# A nanobody on the surface of thymidylate synthase

Let's begin with the surface our nanobody covers on the FAD-dependent thymidylate synthase of Corynebacterium poyangense. One part is a helix and its preceding loop, rich in arginine and lysine. The other, near the C-terminus, mixes prolines and aromatic residues.

Here is the target: MRELEVQLIASTQFHIPEGLNWVPDQCSGAEALTEFASRLHDNSFESPQPRTRTNRAYLLKLLAVGREKILEHASATLYIRGISRDCVHQMLSFRRLMITEMNPDRVDREQRSIALAKTLRNNRDARRMVDNAVDDLTFLSRELAEVLAEQFHEENNAVLKAKEISAALRGLEPGLSESPVVVSSSIAGWRDFLKQSGGENAEQEIQEVAKASFAVLSAASPLLWADFPCGSVPPEGN

And here is the starting nanobody: QVQLVESGGGLVQPGRSLRLSCAASGYTYIFAYMAWYRQAPGKQRELVASILLNGYIEYADSVKGRFTISRDNGKNTVYLQMNSLKPEDTAVYYCNVLDEEYWGQGTQVTVSS

Predicted starting complex, target first:
Amino acid sequence: MRELEVQLIASTQFHIPEGLNWVPDQCSGAEALTEFASRLHDNSFESPQPRTRTNRAYLLKLLAVGREKILEHASATLYIRGISRDCVHQMLSFRRLMITEMNPDRVDREQRSIALAKTLRNNRDARRMVDNAVDDLTFLSRELAEVLAEQFHEENNAVLKAKEISAALRGLEPGLSESPVVVSSSIAGWRDFLKQSGGENAEQEIQEVAKASFAVLSAASPLLWADFPCGSVPPEGN
Amino acid sequence: QVQLVESGGGLVQPGRSLRLSCAASGYTYIFAYMAWYRQAPGKQRELVASILLNGYIEYADSVKGRFTISRDNGKNTVYLQMNSLKPEDTAVYYCNVLDEEYWGQGTQVTVSS
């Protein structure tokens, strides 16, 4: 069984344009880019209002007035492991997420990892039942591969034979199989995902993914998440 | 209309503790950011601690490890627990919510023998 892990692997850097008398104060690249783009829209580089002089003051006001479209400029990419194939399928319905998943034909069926939501994971009897089912599937996968190898023994095209066997075996792969992903989105796209998947009505596994993603994203760019009510581990330093 | 009411200040000896409260009323959306600032005589107002709705906290270096900020979102109240107080912590402490220059009236904290 593989536990959920979420890592930030790429995020926006900001490079200050030449020819402006403006620099962001201490903040992340995503926070700086968001401020820059919004100040361009407002023409507010040279004469900021007193309550919007800092990145913090400006971004908090931007969120308070609901200018979430500006959050489309900055982006972050997460590496997620310990996520089930079923949960990845649910995530694919979020159009603003760019998801690259492991090719299902590349699954090591002899070394299969599974991902369980909290309810199953915390029930010893349910875990035992799932482990037994996975062992049975491993056995059946071997048997099916042998039967199909006999059926296609006259096939001269080894690539075609391998594809047909892989397709049949892929159909046996359970939705609980672990399927690691790389997920990229704008901050706006991540906010949409978290609002829908982090709520109390979401299924348990995608809710856990949303919460773990929020913890990582908010630690990297806290001000872009200032209006989210989910408390988490305090971030390092200032 | 937004109102911020600080309480909990006073005169204490070095090494003692105080707990400040700021009760906020009015437009609750603005309370995504709540902060404590302080202003000592002859000095500029400085950030002491801030807390976001998402739980992100910042402290001034001079108070890290001694002060703790927290919030009760149900009551729109922010707290500052000040432990191991030093004479240099003497100041008027102000509650702030950002986006507008809404400040409380301030509460005096005096640390002296």
């Amino acid at each position: 069984m593989r536990e959920l892990e979420v890592q930030l692997i790429a995020s926006t850097q900001f490079h200050i344009p030449e020819g402006l008398n403006w620099v962001p104060d201490q903040c992340s690249g995503a926070e700086a880019l968001t401020e820059f783009a919004s100040r361009l829209h407002d023409n507010s580089f040279e004469s900021p209002q007193p309550r919007t002089r800092t990145n913090r003051a400006y971004l908090l006001k931007l969120l308070a007035v609901g200018r979430e479209k500006i959050l489309e400029h900055a982006s972050a990419t997460l590496y997620i492991r310990g996520i089930s194939r079923d949960c990845v399928h649910q995530m694919l319905s979020f159009r603003r997420l760019m998801i690259t998943e492991m090719n299902p034909d590349r699954v090591d069926r002899e070394q299969r990892s599974i991902a369980l939501a909290k309810t199953l994971r915390n029930n010893r009897d349910a875990r035992r039942m799932v482990d037994n089912a996975v062992d049975d599937l491993t056995f059946l996968s071997r048997e099916l591969a042998e039967v199909l190898a006999e059926q296609f023994h006259e096939e001269n095209n080894a690539v075609l034979k391998a594809k047909e066997i892989s397709a049949a075996l892929r159909g046996l792969e359970p939705g609980l199989s672990e399927s690691p992903v790389v997920v990229s989105s704008s901050i706006a796209g991540w906010r949409d995902f978290l609002k829908q998947s982090g709520g109390e009505n979401a299924e348990q596994e995608i809710q856990e993914v949303a919460k773990a993603s929020f913890a990582v994203l908010s630690a990297a760019s806290p001000l872009l998440w200032a209006d989210f009510p989910c408390g988490s581990v305090p971030p390092e330093g200032n | 209309q937004v109102q911020l009411v600080e309480s909990g200040g006073g005169l204490v000896q070095p090494g003692r503790s105080l707990r400040l409260s700021c009760a906020a009323s009015g437009y609750t959306y603005i309370f995504a950011y709540m902060a404590w600032y302080r202003q000592a005589p002859g000095k500029q107002r400085e950030l002491v601690a801030s807390i976001l709705l998402n739980g992100y906290i910042e402290y001034a270096d001079s108070v890290k490890g001694r002060f703790t900020i927290s919030r009760d979102n149900g009551k729109n109240t922010v707290y500052l627990q000040m432990n191991s107080l030093k004479p240099e912590d003497t100041a008027v402490y102000y509650c702030n919510v950002l986006d507008e220059e809404y400040w409380g009236q301030g509460t005096q904290v005096t640390v002296s023998s």

Numbering runs sequentially along each chain, without an antibody scheme. Every structure and binding change you will see is predicted by a computational model, and none is measured.

At the outset, the binder's CDR1 reaches the helix, CDR2 lies mainly along the C-terminal stretch, and CDR3 touches the helix and its loop. All mutations are in the binder, each made on the best design so far.

## Y29L

We start with Y29L, and predicted binding worsens. The binder's Tyr29 packs against target Ala64 and hydrogen-bonds to its backbone. With leucine, the model cannot place the binder reliably, perhaps because a hydrocarbon side chain cannot make that bond. We keep tyrosine.

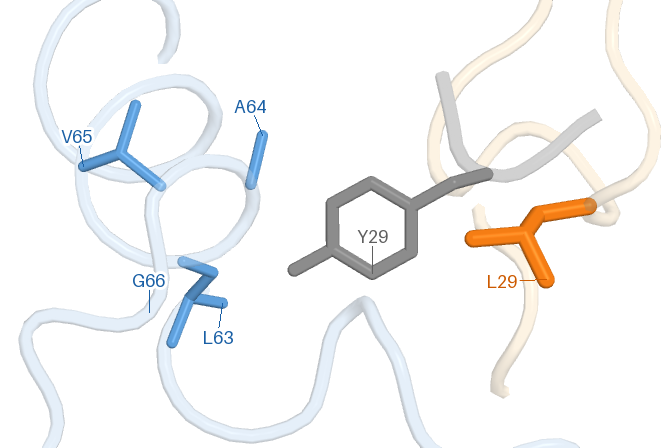
Y29L, laid onto the earlier pose near target Ala64 and Val65, with the old side chain gray, the new one orange and target residues blue. Here and below, any dashes link polar atoms that lie close in one sampled model; the text goes by what most predictions agree on, which may be fewer bonds.

## Y29S

Y29S likely makes the nanobody a tighter binder. Serine preserves both the packing and the hydrogen bond at target Ala64, while binder Glu101 gains a salt bridge to target Lys61. A hydroxyl, which tyrosine and serine share and leucine lacks, seems to matter more than bulk. This becomes the best design so far.

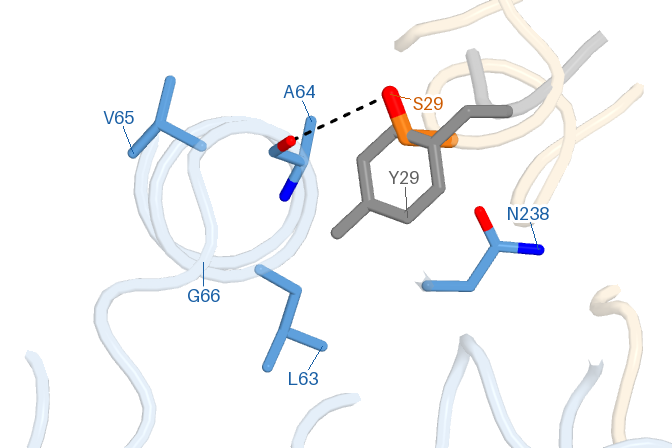
Y29S beside target Leu63, Ala64, Val65 and Gly66.

## N54R

Swap in N54R and we get a far weaker binder in the model. The binder's Asn54 packs on target Trp225, hydrogen-bonds to the backbones of Pro222 and Trp225, and pairs backbone to backbone with Phe228. The mutant has no dependable pose. Arginine may be too long for such close quarters, and asparagine stays.

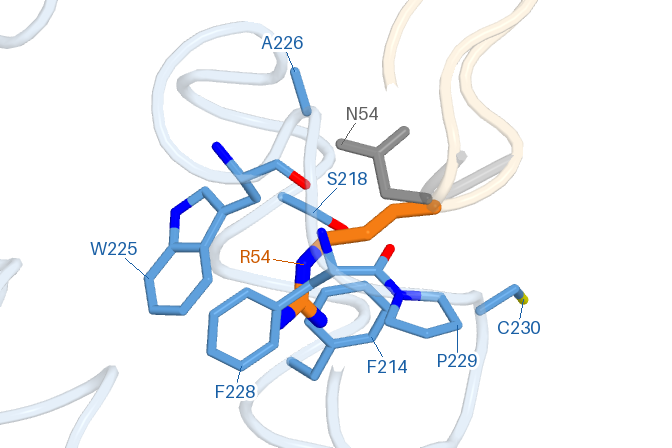
N54R, overlaid on the earlier pose near target Phe214, Trp225 and Phe228.

## Y33R

Set against the best design so far, Y33R shows far inferior predicted binding. The binder's Tyr33 rests on target Arg56 and Leu60, and with arginine no convincing complex emerges. Trading a flat ring for a flexible, positive side chain plausibly spoils the packing and repels Arg56. We drop it.

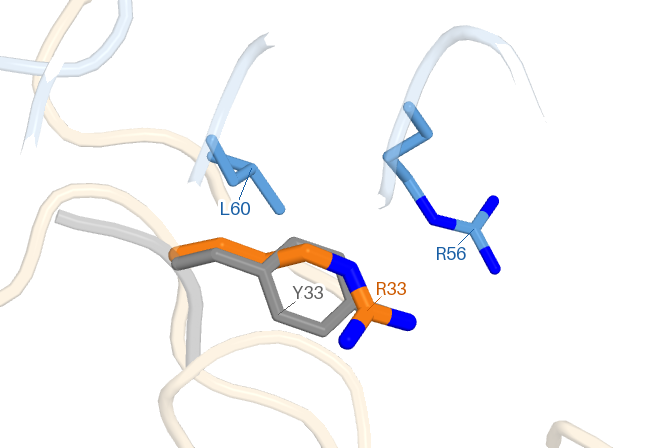
Y33R, overlaid on the earlier pose with target Arg56 and Leu60.

## E100P

The calculation places E100P far below the best design so far. The backbone of binder Glu100 hydrogen-bonds to target Arg51, whereas the mutant's placement is uncertain. Proline stiffens the chain, lacks an amide hydrogen and removes an acid from a basic neighborhood, and any of these could be responsible. Glutamate remains.

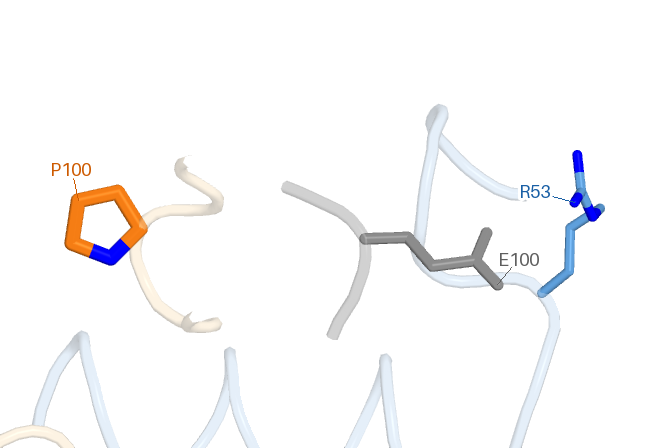
E100P, laid onto the earlier pose near target Arg53.

## L98I

The effect of L98I is reduced predicted engagement. Binder Leu98 packs on target Leu60 and Lys61, but isoleucine holds no lasting contact. Binder Glu58 also loses its salt bridge to target Arg56, and binder Asp99 its hydrogen bond to the target's Ala57 backbone. These side chains are isomers, so the position of the branch probably matters. We keep leucine.

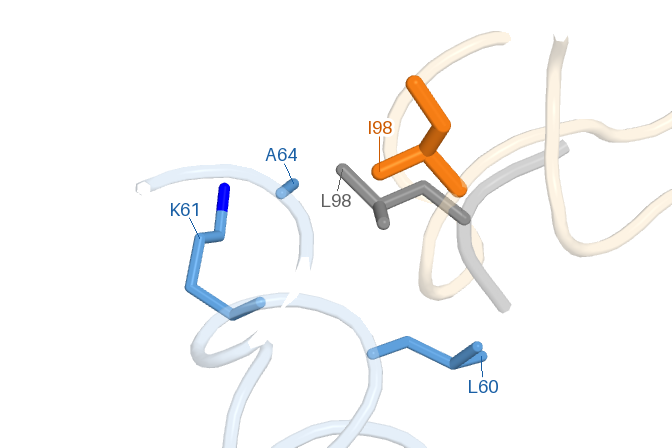
L98I beside target Leu60, Lys61 and Ala64.

## L53D

Next comes L53D, and computed binding worsens sharply. Binder Leu53 lies across target Asp227, Phe228 and Pro229, with backbone hydrogen bonds to Ala226 and Cys230. Aspartate leaves the model without a settled pose. It presumably gives up hydrophobic packing while bringing a negative charge near Asp227. Leucine stays.

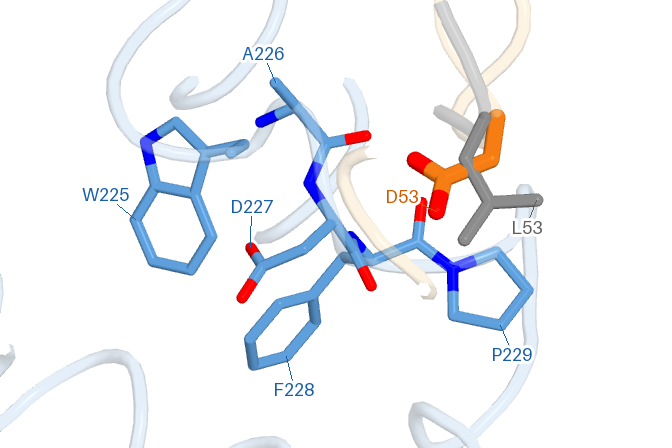
L53D, overlaid on the earlier pose along target Asp227, Phe228 and Pro229.

## E101D

E101D is expected to make a looser binder. Binder Glu101 packs on target Arg51 and forms the salt bridge with Lys61. Aspartate sustains neither contact, and binder Asp99 loses its bond to the target's Ala57 backbone. The charge is unchanged, so being one carbon shorter is the likely problem. We keep glutamate.

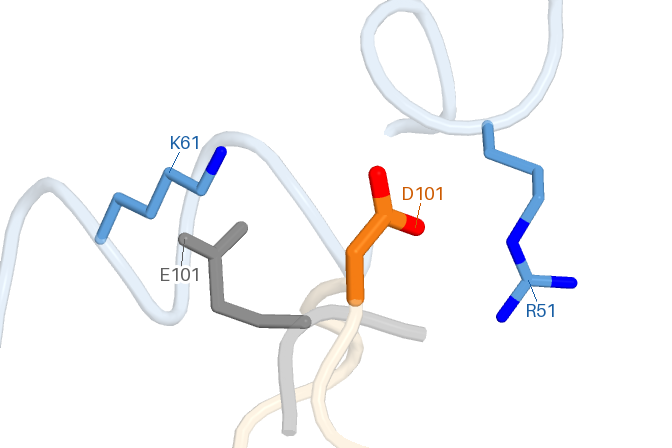
E101D with target Arg51 and Lys61.

## Y33M

Put in Y33M and the modelled binder ends up much weaker. Where binder Tyr33 packs on target Arg56 and Leu60, methionine yields no trustworthy arrangement. Since methionine is neutral, repulsion cannot be the whole story at this position, and the ring or its hydroxyl may be needed. Tyrosine stays.

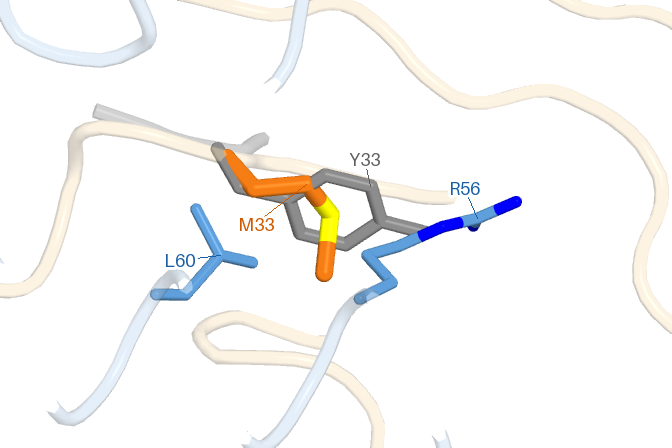
Y33M beside target Arg56 and Leu60.

## A32V

When we compare A32V with the best design so far, its predicted binding is far inferior. Yet valine, like the binder's Ala32, packs on target Ala226 and Asp227, and binder Glu101 even gains a salt bridge to target Arg51. The contacts do not explain this result, though crowding is possible. We keep alanine.

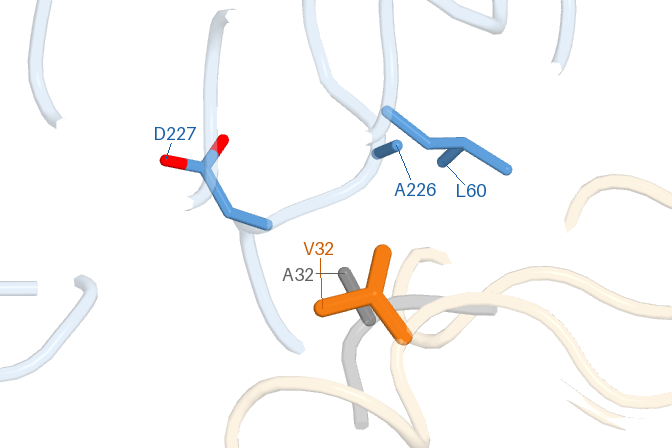
A32V near target Leu60, Ala226 and Asp227.

## N54S

The model places N54S above the best design so far. Serine gives up asparagine's hydrogen bonds to target Pro222 and Trp225, but keeps the Trp225 packing and the Phe228 backbone pairing, and now touches Phe214. Binder Glu58 loses its salt bridge to target Arg56. Those losses make the gain hard to explain, but taken with arginine, it suggests that a small side chain fits best. We carry Ser54 forward alongside Ser29.

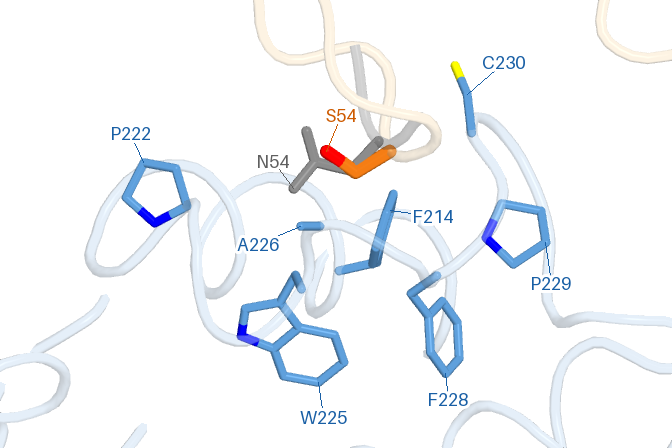
N54S among target Phe214, Pro222, Trp225 and Phe228.

## I30F

With I30F, predicted engagement improves. Binder Ile30 only grazes target Ala64, whereas phenylalanine packs against it. Meanwhile binder Glu100 gains hydrogen bonds to the backbones of target Thr52, Arg53 and Thr54. The larger ring may seat the nanobody so that CDR3 meets that loop better. Phe30 joins the two serines.

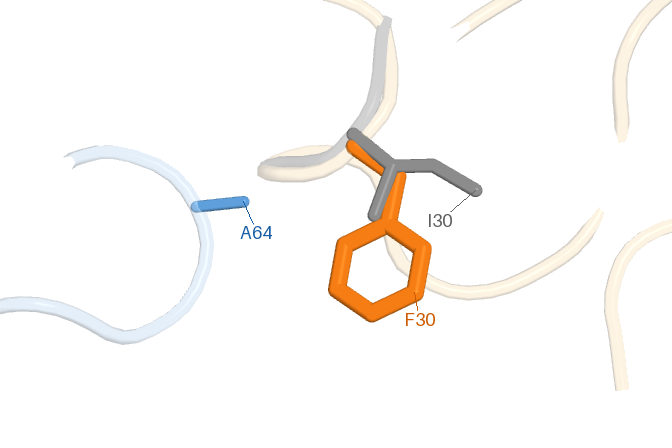
I30F beside target Ala64.

## Y33N

For Y33N, computed binding falls steeply. Binder Tyr33 still lies on target Arg56 and Leu60 in the best design so far, but the mutant finds no reliable pose. Asparagine can hydrogen-bond, so polarity alone apparently cannot replace the ring's broad surface. We discard it.

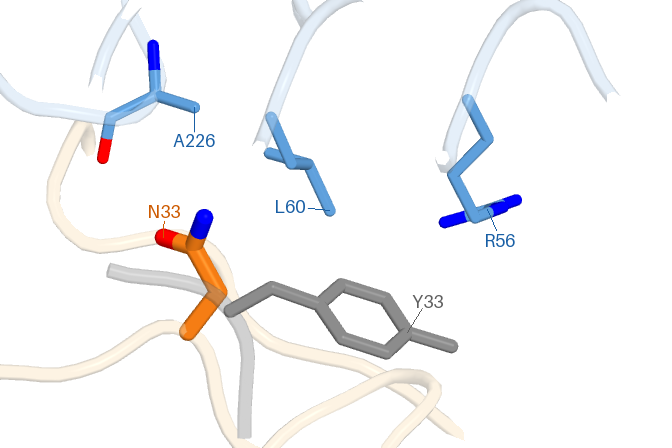
Y33N near target Arg56, Leu60 and Ala226.

## Y33D

Y33D likely makes a much looser binder. An acid might seem a natural partner for target Arg56, yet the model cannot position this mutant with any assurance. Aspartate probably lacks the reach and surface that binder Tyr33 offers to Arg56 and Leu60. We keep tyrosine.

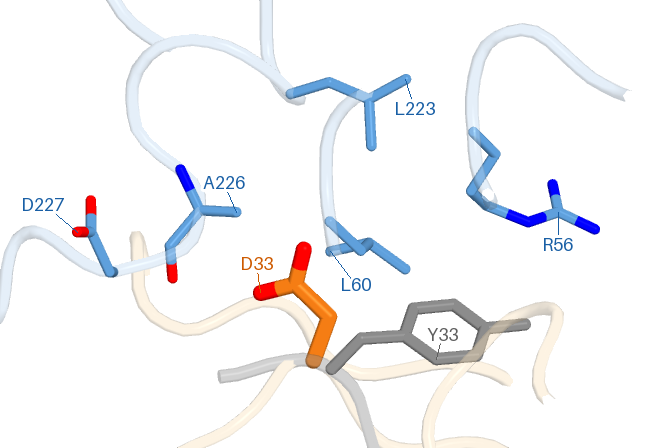
Y33D, overlaid on the earlier pose near target Arg56, Leu60 and Asp227.

## L52F

Introduce L52F and we get a weaker binder in the prediction. Phenylalanine keeps binder Leu52's packing on target Pro222 and Ala226 and adds Leu223. Binder Ser54 gains a backbone bond to target Ala226, and binder Glu58 regains its bridge to target Arg56.

But the binder also loses the Ala32 packing on target Ala226, the Asp99 salt bridge to target Arg56, and the Glu100 bond to the target's Thr54 backbone. The extra bulk may shift the nanobody, favoring CDR2 at the expense of the other loops. Leucine stays.

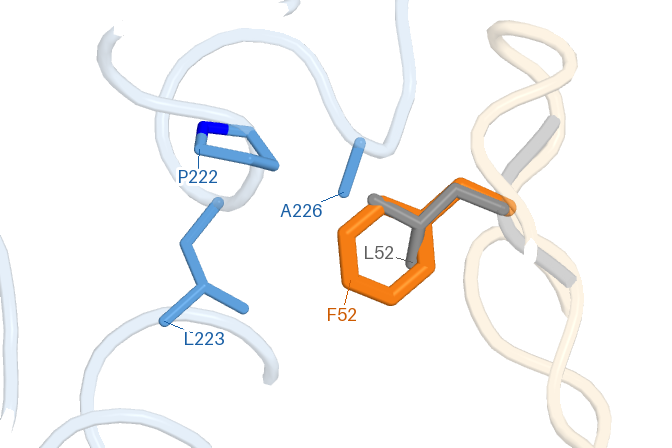
L52F against target Pro222, Leu223 and Ala226.

## The resulting design

The best design overall carries Y29S/I30F/N54S: QVQLVESGGGLVQPGRSLRLSCAASGYTSFFAYMAWYRQAPGKQRELVASILLSGYIEYADSVKGRFTISRDNGKNTVYLQMNSLKPEDTAVYYCNVLDEEYWGQGTQVTVSS

Its predicted binding is far better than that of the start, and the model is confident in its interface.

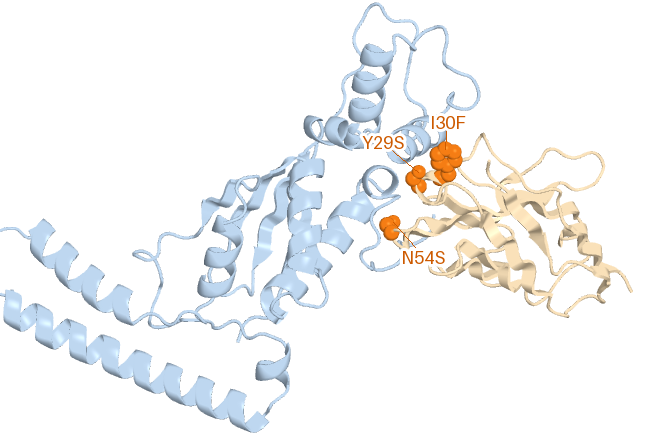
The final complex, with the target pale blue, the binder pale orange and the side chains that differ from the start as orange spheres.

## What this target wants

Along the target's helix, the predictions favor a small hydroxyl side chain at binder position 29 and an aromatic ring at 30, both meeting Ala64. They strongly favor tyrosine at 33, over target Arg56 and Leu60, and leucine at 98, over Leu60 and Lys61.

The basic patch suits the binder's acidic CDR3. Asp99, never varied here, pairs with target Arg56, Glu100 hydrogen-bonds to the target's Thr52–Thr54 loop, and Glu101 reaches target Lys61.

Against the target's C-terminal stretch, the model prefers alanine at binder position 32 and leucines at 52 and 53, with the untested Tyr56 resting on target Pro222. It favors serine at 54, although that residue is not among the final model's main contacts.

The predictions argue against leucine at 29, replacing the ring at 33, added bulk at 32, 52 or 54, an acid at 53 and proline at 100. Even isoleucine at 98 or aspartate at 101 is disfavored, which suggests that shape and reach count as much as chemical class.